# Substitutions in a nanobody against a cupin domain protein

The target was the (S)-ureidoglycine aminohydrolase cupin domain-containing protein of *Candidatus* Methylacidithermus pantelleriae.

Target sequence: MYLRPREREKALKREVHLGFFFPPKEKSRYGIPMSKGVAMKIQVQSHPPKEKLEALQVDQWPIWTKEPSRFPWHYDSSETCYILEGEALVTPLGANESVRIREGDLVHFPAGLSCHWEVVRPIRKRYRLGASPAQEP

Starting nanobody, numbered sequentially along the chain: QVQLVESGGGLVQAGGSLRLSCVVSGSDLSLYVAGWYRQAPGKQRELVAAISRGGTPAYVDSVKGRFTISKDNAKKTVYLQMNSLKPEDTADYFCNLVGGYGNGGNVWGQGTQVTVSS

Structure prediction before any mutation:
Amino acid sequence: MYLRPREREKALKREVHLGFFFPPKEKSRYGIPMSKGVAMKIQVQSHPPKEKLEALQVDQWPIWTKEPSRFPWHYDSSETCYILEGEALVTPLGANESVRIREGDLVHFPAGLSCHWEVVRPIRKRYRLGASPAQEP
Amino acid sequence: QVQLVESGGGLVQAGGSLRLSCVVSGSDLSLYVAGWYRQAPGKQRELVAAISRGGTPAYVDSVKGRFTISKDNAKKTVYLQMNSLKPEDTADYFCNLVGGYGNGGNVWGQGTQVTVSS
Repeated sequence: MYLRPREREKALKREVHLGFFFPPKEKSRYGIPMSKGVAMKIQVQSHPPKEKLEALQVDQWPIWTKEPSRFPWHYDSSETCYILEGEALVTPLGANESVRIREGDLVHFPAGLSCHWEVVRPIRKRYRLGASPAQEP
Repeated sequence: QVQLVESGGGLVQAGGSLRLSCVVSGSDLSLYVAGWYRQAPGKQRELVAAISRGGTPAYVDSVKGRFTISKDNAKKTVYLQMNSLKPEDTADYFCNLVGGYGNGGNVWGQGTQVTVSS
């Protein structure tokens, strides 16, 4: 999550107050094995309310694009992104099923996740990197 | 231009070992997540192992405990140590680099063939 420092702190407090990306009892809609309270999991909220996107200030986040391709990735810090265009399949290493992300999805990738990306339609996304214990230097 | 050259493949008996190398030229290896993929005849190319920019390895289940990915940023080289090889490991093995935000592309090598005989 890469808002200005002051806005980042406000966004984190607001997200905790609003139940930040961890809806109770939600199973992964793509069958990724997850356990409560200790699992790293990719969280997807399709078509979040406009008010949530405004509160997060998504329109100020940097843009990343990627042509159709396949590649591994590792999240040293968490990432939240909003998919403006395209579609990808993201598979945590060791998992049997992929998580599909596409236009209109707000997605959270936890810190420490290693995964395989397959971009199936050209992706355009806004992204925000989260704070890690070491913080970005 | 970033280029990748794999080496170290060959014919080996089941139970044997090989070490693959991938030499990177034209950029700083530390900017990339590196991966090894393999492709057997008639199959899709599949990820085998990856190593993060900071050196954290990750593996698919079928190779855990047998394969080790590592790298040496100073030598611009990514390695795959393959032990306890099985005939099902027979494939063309490809090195892959992918950059972070602001860095270019998804770069592939030409591949190196590994054949494991029973």

All structures and outcomes here were predicted by computation and judged at the binding interface, not measured.

## G35P and N106S

In the starting binder, the first template, G35 in CDR1 grazed target P72, and N106 in CDR3 hydrogen-bonded to the backbone of target R70. Together, G35P and N106S were predicted to make the binder far less potent. No reliable complex emerged, and the template stayed. Proline may have distorted the binder's strand, or serine may have been too short to reach R70.

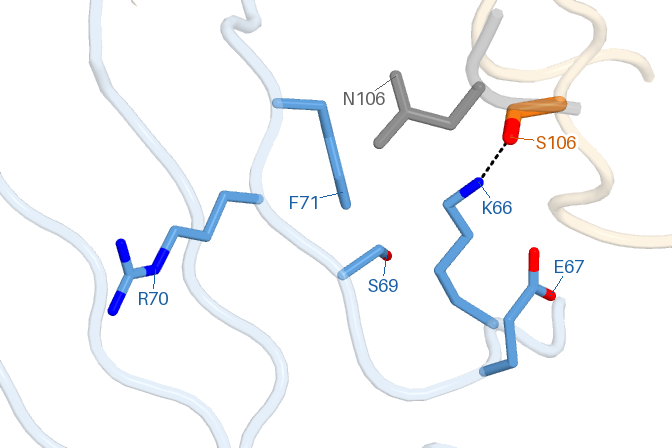
N106S near target K66, E67 and S69 to F71, with the old side chain gray, the new one orange and target residues blue. Here and below, any dashes link polar atoms that lie close in one sampled model; the description keeps to bonds found in a majority of the models.

## S52N, V98L and G100S

Binder S52 in CDR2 rested on target H74, V98 lay against target F71, P72 and W73, and G100 skimmed W73. The S52N, V98L and G100S variant was predicted to engage the target much less strongly than the template, and was dropped. Its placement was uncertain. All three residues grew, so crowding along this ring-rich target strand was one possible cause.

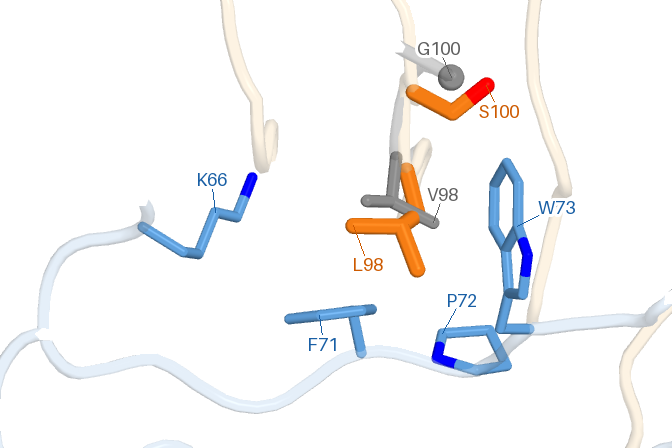
V98L and G100S laid onto the earlier pose, with target K66, F71, P72 and W73.

## G100D and G104S

Next came G100D and G104S, replacing one CDR3 glycine that brushed target W73 and another with no lasting contact. Predicted affinity rose, and this variant became the template. D100 now packed against W73, while S104 made a backbone hydrogen bond to target K66. Either contact could have helped, as could the stiffening that comes from removing glycines from a loop.

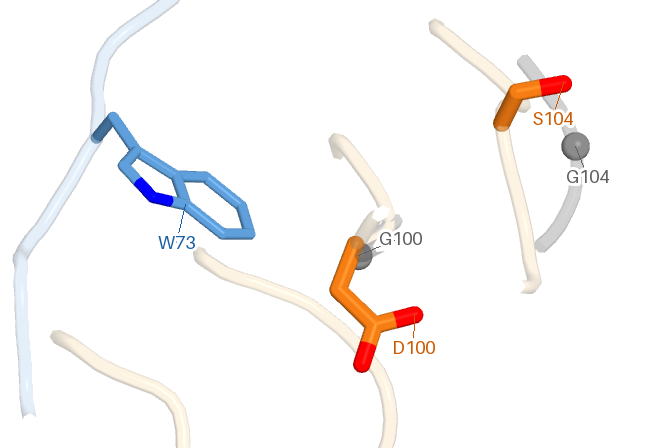
G100D and G104S beside target W73, with the old binder laid onto the new pose.

## G99H and G105A

Binder G99 lightly touched target W73, and G105 did the same to target K66. With G99H and G105A, the complex was expected to form less readily, so the template was kept. H99 added no firmer contact, and A105 had no steady partner. Binder Y101 gained contacts with target F71, W73 and Y75, but binder Y37 lost its hydrogen bond to the F71 backbone, A50 left target P72, and D100 left W73. The trade was apparently a poor one.

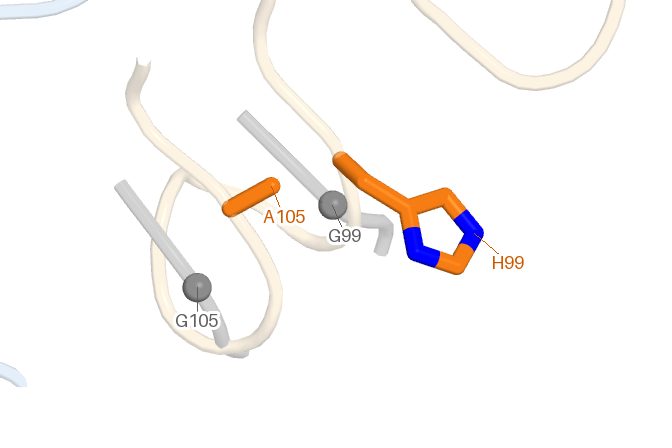
G99H and G105A, with no target residue near enough to be drawn.

## V33P and D100N

Binder V33 in CDR1 sat against target P72 and W73, and D100 also leaned on W73. Under V33P and D100N, predicted binding was far worse, and neither was kept. The complex could not be modelled with confidence. Proline lacks a backbone NH and restricts the chain, so it may have disturbed the valine's site, though D100N could also have contributed.

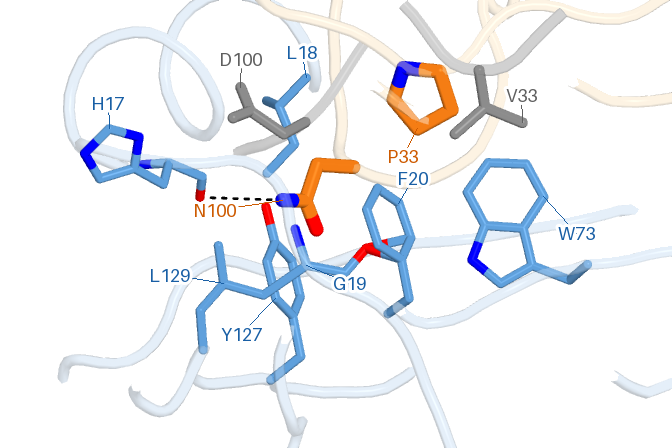
V33P and D100N, with target H17 to F20, W73, Y127 and L129.

## G99A, S104V and N106S

Binder G99 grazed target W73, S104 bonded through its backbone to target K66, and N106 bonded to the target R70 backbone. When G99A, S104V and N106S were made, modelled recognition deteriorated sharply, leaving the template in place. There was no dependable pose. N106S had now appeared in two such variants, which cast suspicion on it without isolating it.

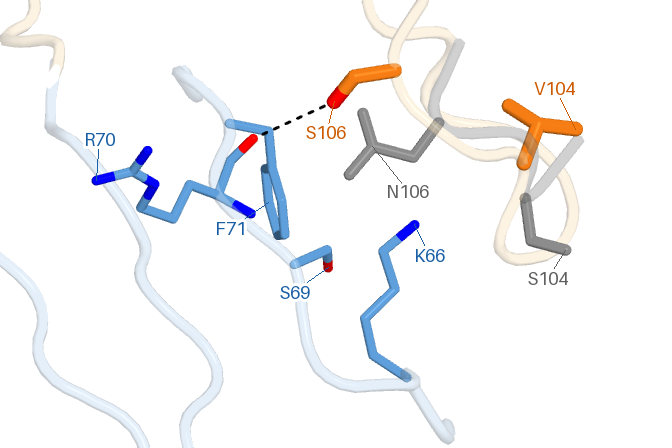
N106S and S104V, with target K66, S69, R70 and F71.

## R53Y and D100G

Binder R53 in CDR2 lay on target W73 and formed a salt bridge with target D76, while D100 also touched W73. R53Y with D100G was predicted to leave the binder far less potent, and was set aside. No trustworthy complex was obtained. The starting design had bound in the model with glycine at 100, so the likelier cause was R53Y, which removed the charge facing D76.

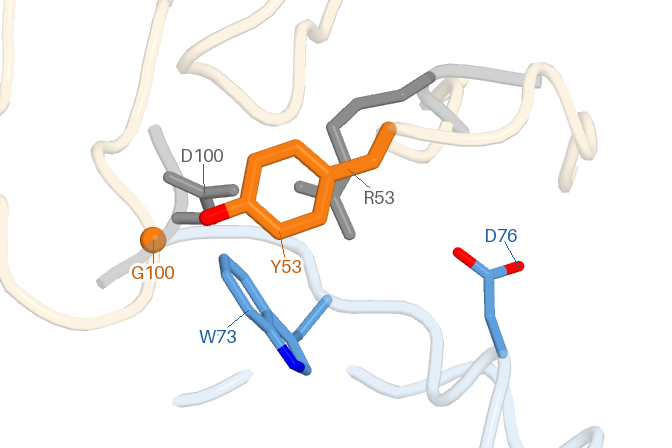
R53Y and D100G, with target W73 and D76.

## V98G and Y101S

Binder V98 covered target F71, P72 and W73. Binder Y101 packed against target W64, E79, K125 and Y127, hydrogen-bonding to E79 and K125. The V98G and Y101S variant engaged the target more strongly in the prediction and became the template.

G98 only skimmed the valine's former partners, and S101 had no steady contact, but the binder shifted. Its V33 reached target H74, and framework V60 met target L93 and G94. Binder Y37 and R45 lost their hydrogen bonds to target F71 and R70, and A50 left P72. Removing bulk probably allowed a better overall fit, a reminder that a residue with many contacts can still be dispensable.

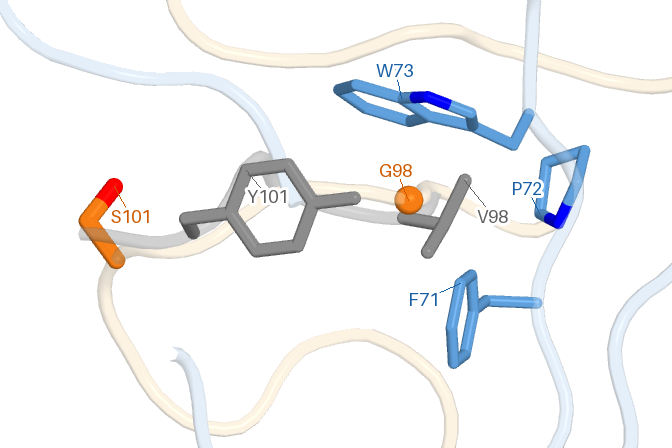
Y101S and V98G near target F71, P72 and W73, with the old binder laid onto the new pose.

## A58I and D100L

A58I and D100L replaced a CDR2 alanine that brushed target L93 and S114 and an aspartate now resting on target Y2. Predicted affinity fell steeply, and the template stood. I58 packed against target H74, L93 and S114, while L100 grazed target K66 and E136. The binder moved, regaining its R45 and A50 contacts but losing those of V33 with H74 and V60 with L93 and G94. Isoleucine may have wedged the surfaces apart.

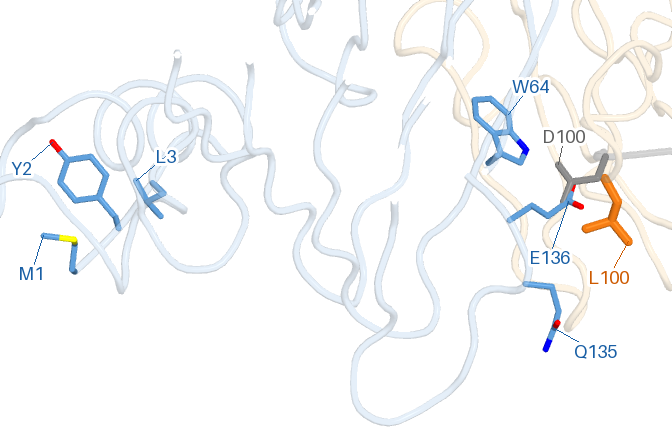
D100L, with target M1 to L3, W64, Q135 and E136.

## T56I and G102D

Neither binder T56 nor G102 had a steady target contact. With T56I and G102D, the complex was expected to form about as readily as before, and the template was retained. I56 just reached target H74, D102 just reached target T65 and K66, and binder D100 lost target Y2. Such glancing contacts seemed to count for little.

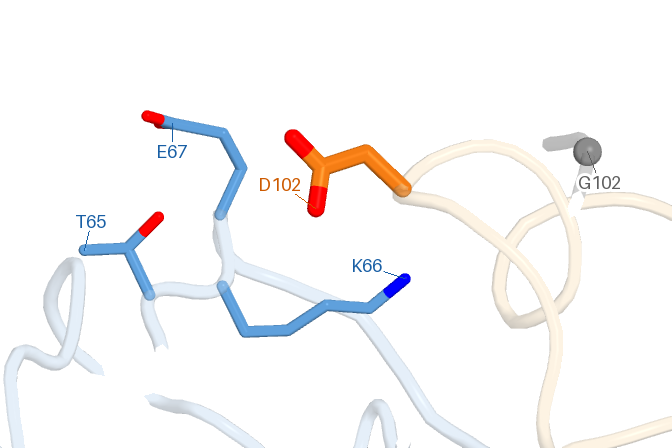
G102D near target T65, K66 and E67, with the old binder laid onto the new pose.

## S104R and N106R

Binder S104 now only brushed target K66, and N106 rested on target S69. Under S104R and N106R, computed binding was worse, so both were discarded. Neither arginine found a steady partner. The pose shifted, costing binder N96 its packing on target P72 and binder G105 its backbone bond to target R70. Two added positive charges may have been unwelcome near target K66 and R70.

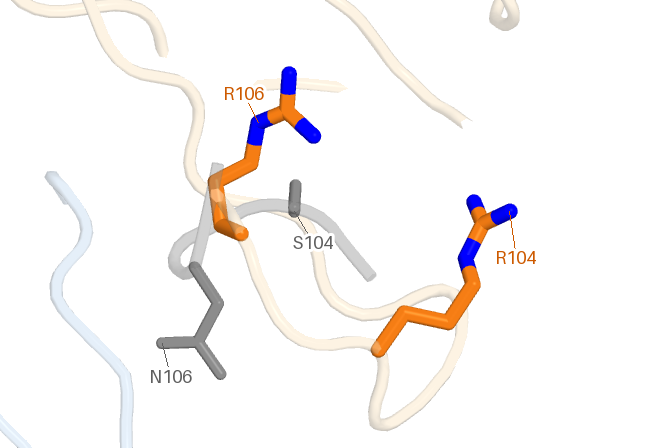
S104R and N106R, with the old binder laid onto the new pose and no target residue close enough to draw.

## G54R, A58S and G102D

Binder G54 and G102 had no lasting contacts, and A58 grazed target L93 and S114. Once G54R, A58S and G102D were made, predicted recognition improved, and the variant became the template. R54 lay against target D76, S58 hydrogen-bonded to target S114, and D102 met target E67, although D100 lost target Y2. G102D had made little difference alongside T56I, which pointed tentatively to CDR2: arginine complements an acidic neighbor, and serine adds a hydrogen bond with little bulk.

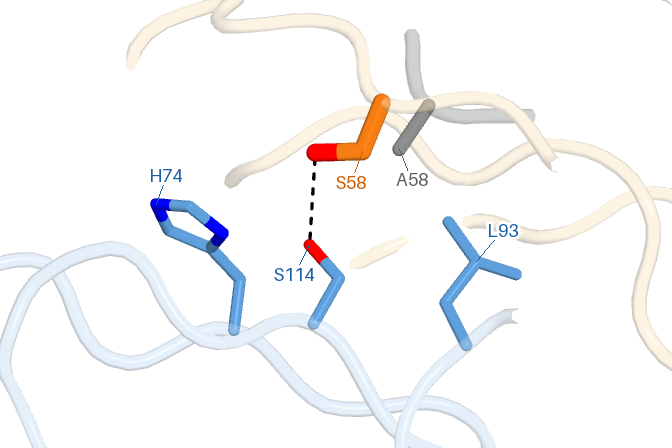
A58S, with target H74, L93 and S114.

## L31I and G98K

Binder L31 made no steady contact, and G98 skimmed target F71, P72 and W73. L31I with G98K was predicted to render the binder far less potent, and the template remained. No convincing pose was found. A long, charged lysine probably fitted badly against those rings, in keeping with the earlier results for leucine and glycine at 98.

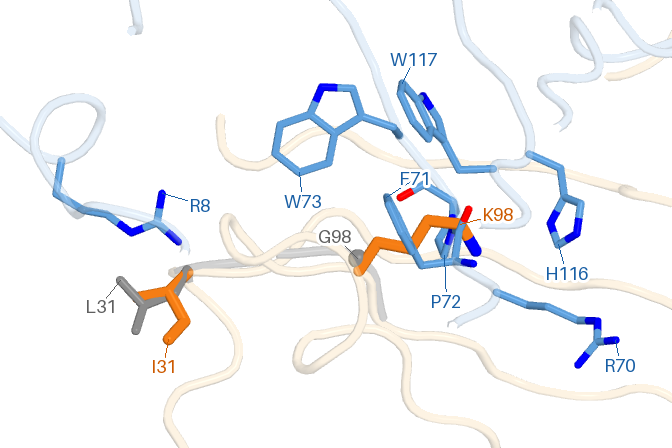
G98K and L31I laid onto the earlier pose, with target R8, R70 to W73, H116 and W117.

## S101R and D102G

In this template, binder S101 made a backbone hydrogen bond to target K66, and D102 touched target E67. The S101R and D102G variant was predicted to engage the target about as strongly, and was not adopted. R101 had no steady partner, G102 grazed K66, and binder R45 came near the like-charged target R70. Neither original contact appeared essential.

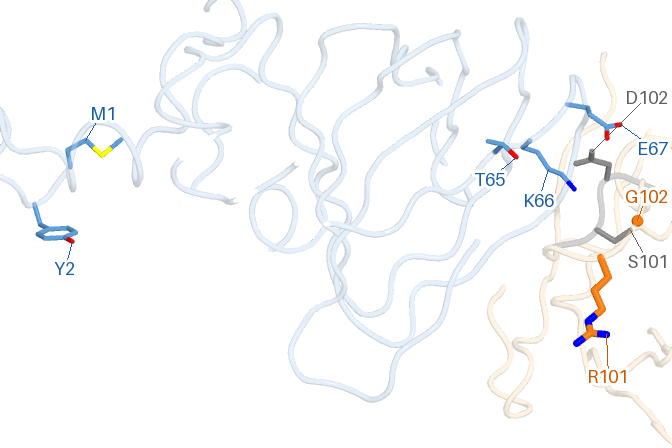
D102G and S101R, with target M1, Y2, T65, K66 and E67.

## S58M, L97Y and G105I

S58M, L97Y and G105I replaced the serine bonded to target S114, a leucine brushing target F71 and P72, and a glycine brushing target S69 to F71. Predicted affinity dropped greatly, and the template was kept. The binder adopted a different pose, with M58 against target W73, H74, L93 and S114, and neither Y97 nor I105 in steady contact. As with isoleucine, bulk at 58 may have displaced the binder, though the other two residues grew as well.

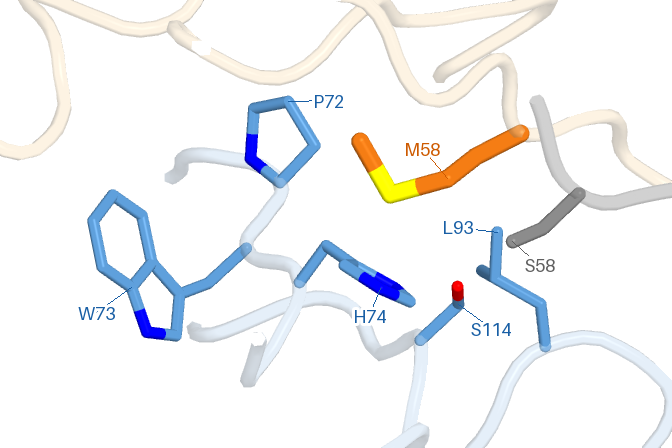
S58M, with target P72, W73, H74, L93 and S114.

## S52V and G105R

Binder S52 packed against target H74, and G105 lay lightly along target S69 to F71. With S52V and G105R, the complex was expected to form far less readily, and both were dropped. The binder could not be placed reliably. Every replacement at either position had been larger and had accompanied a predicted loss, suggesting limited room, although none was tested alone.

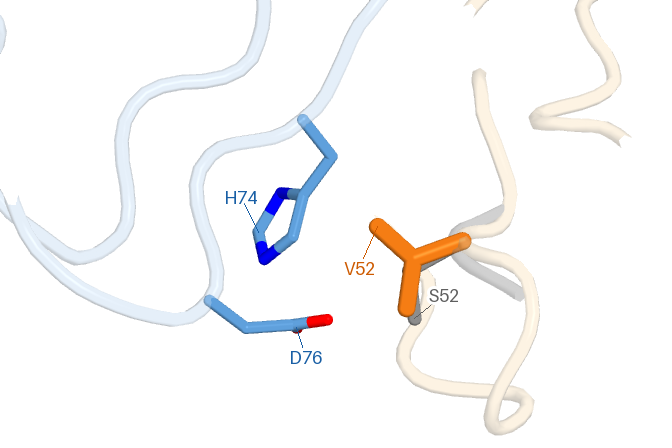
S52V laid onto the earlier pose, with target H74 and D76.

## R54H, D100M and S104N

Binder R54 rested on target D76, D100 grazed target W64, K66 and W73, and S104 grazed K66. Under R54H, D100M and S104N, predicted binding was essentially unaffected, so the template stayed. M100 packed on W73 and made a backbone hydrogen bond to W64. However, H54 only brushed D76, N104 had no steady contact, and binder G99 lost its backbone bond to K66. Gains and losses may have cancelled.

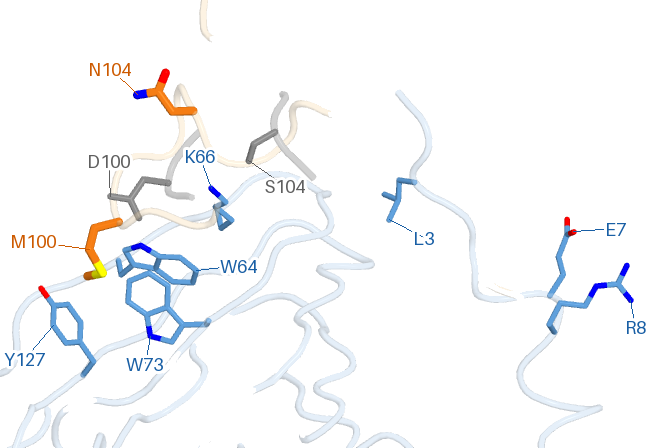
D100M and S104N, with target L3, E7, R8, W64, K66, W73 and Y127.

## S101P and N106I

Binder S101 bonded through its backbone to target K66, while N106 bonded to the target P68 backbone and touched target S69. When S101P and N106I were made, modelled recognition continued much as before, and the template was retained. Neither new residue held a contact, and binder N96 lost its hold on target R70 and P72. The contacts did not explain why so little changed.

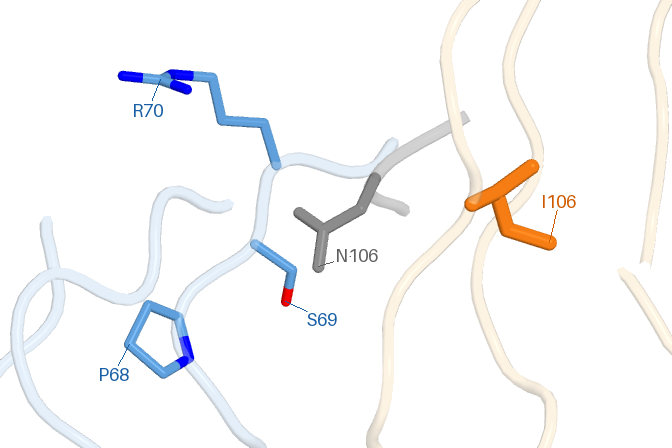
N106I, with target P68, S69 and R70.

## What the predictions favor against this target

The best design carried G54R, A58S, V98G, G100D, Y101S, G102D and G104S. It was predicted to bind far better than the starting nanobody, with a confidently modelled interface.

Final sequence: QVQLVESGGGLVQAGGSLRLSCVVSGSDLSLYVAGWYRQAPGKQRELVAAISRRGTPSYVDSVKGRFTISKDNAKKTVYLQMNSLKPEDTADYFCNLGGDSDNSGNVWGQGTQVTVSS

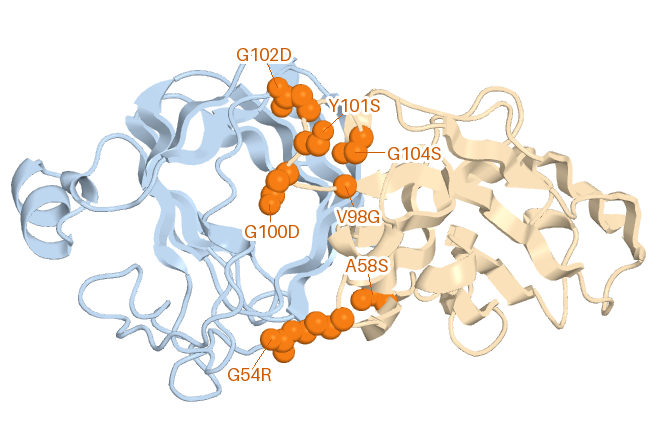
The final complex, with the target pale blue, the binder pale orange and the side chains that differ from the start as orange spheres.

The predictions favored a binder that covered target P72, W73 and H74, along with the neighboring L93 and H116. Nonpolar or aromatic side chains at binder V33, Y37, L47 and V60 supplied much of this packing, with Y37 also hydrogen-bonding to H116. In CDR2, the favored pattern was a small serine at 52 against target H74, another at 58 bonding to target S114, and arginines at 53 and 54 by target W73 and D76, though a variant with histidine at 54 was tolerated.

In CDR3, the predictions favored glycine at 98, 99 and 105, with N96 bonding to the target R70 backbone and the loop running along target K66 to S69. Positions 101 and 102 were permissive, while 100, 104 and 106 gave mixed results.

The changes to avoid were added bulk at 52, 58, 98 or 105, proline at 33 or 35, loss of R53, and paired arginines at 104 and 106. Because substitutions always came in groups, each of these preferences remains an inference.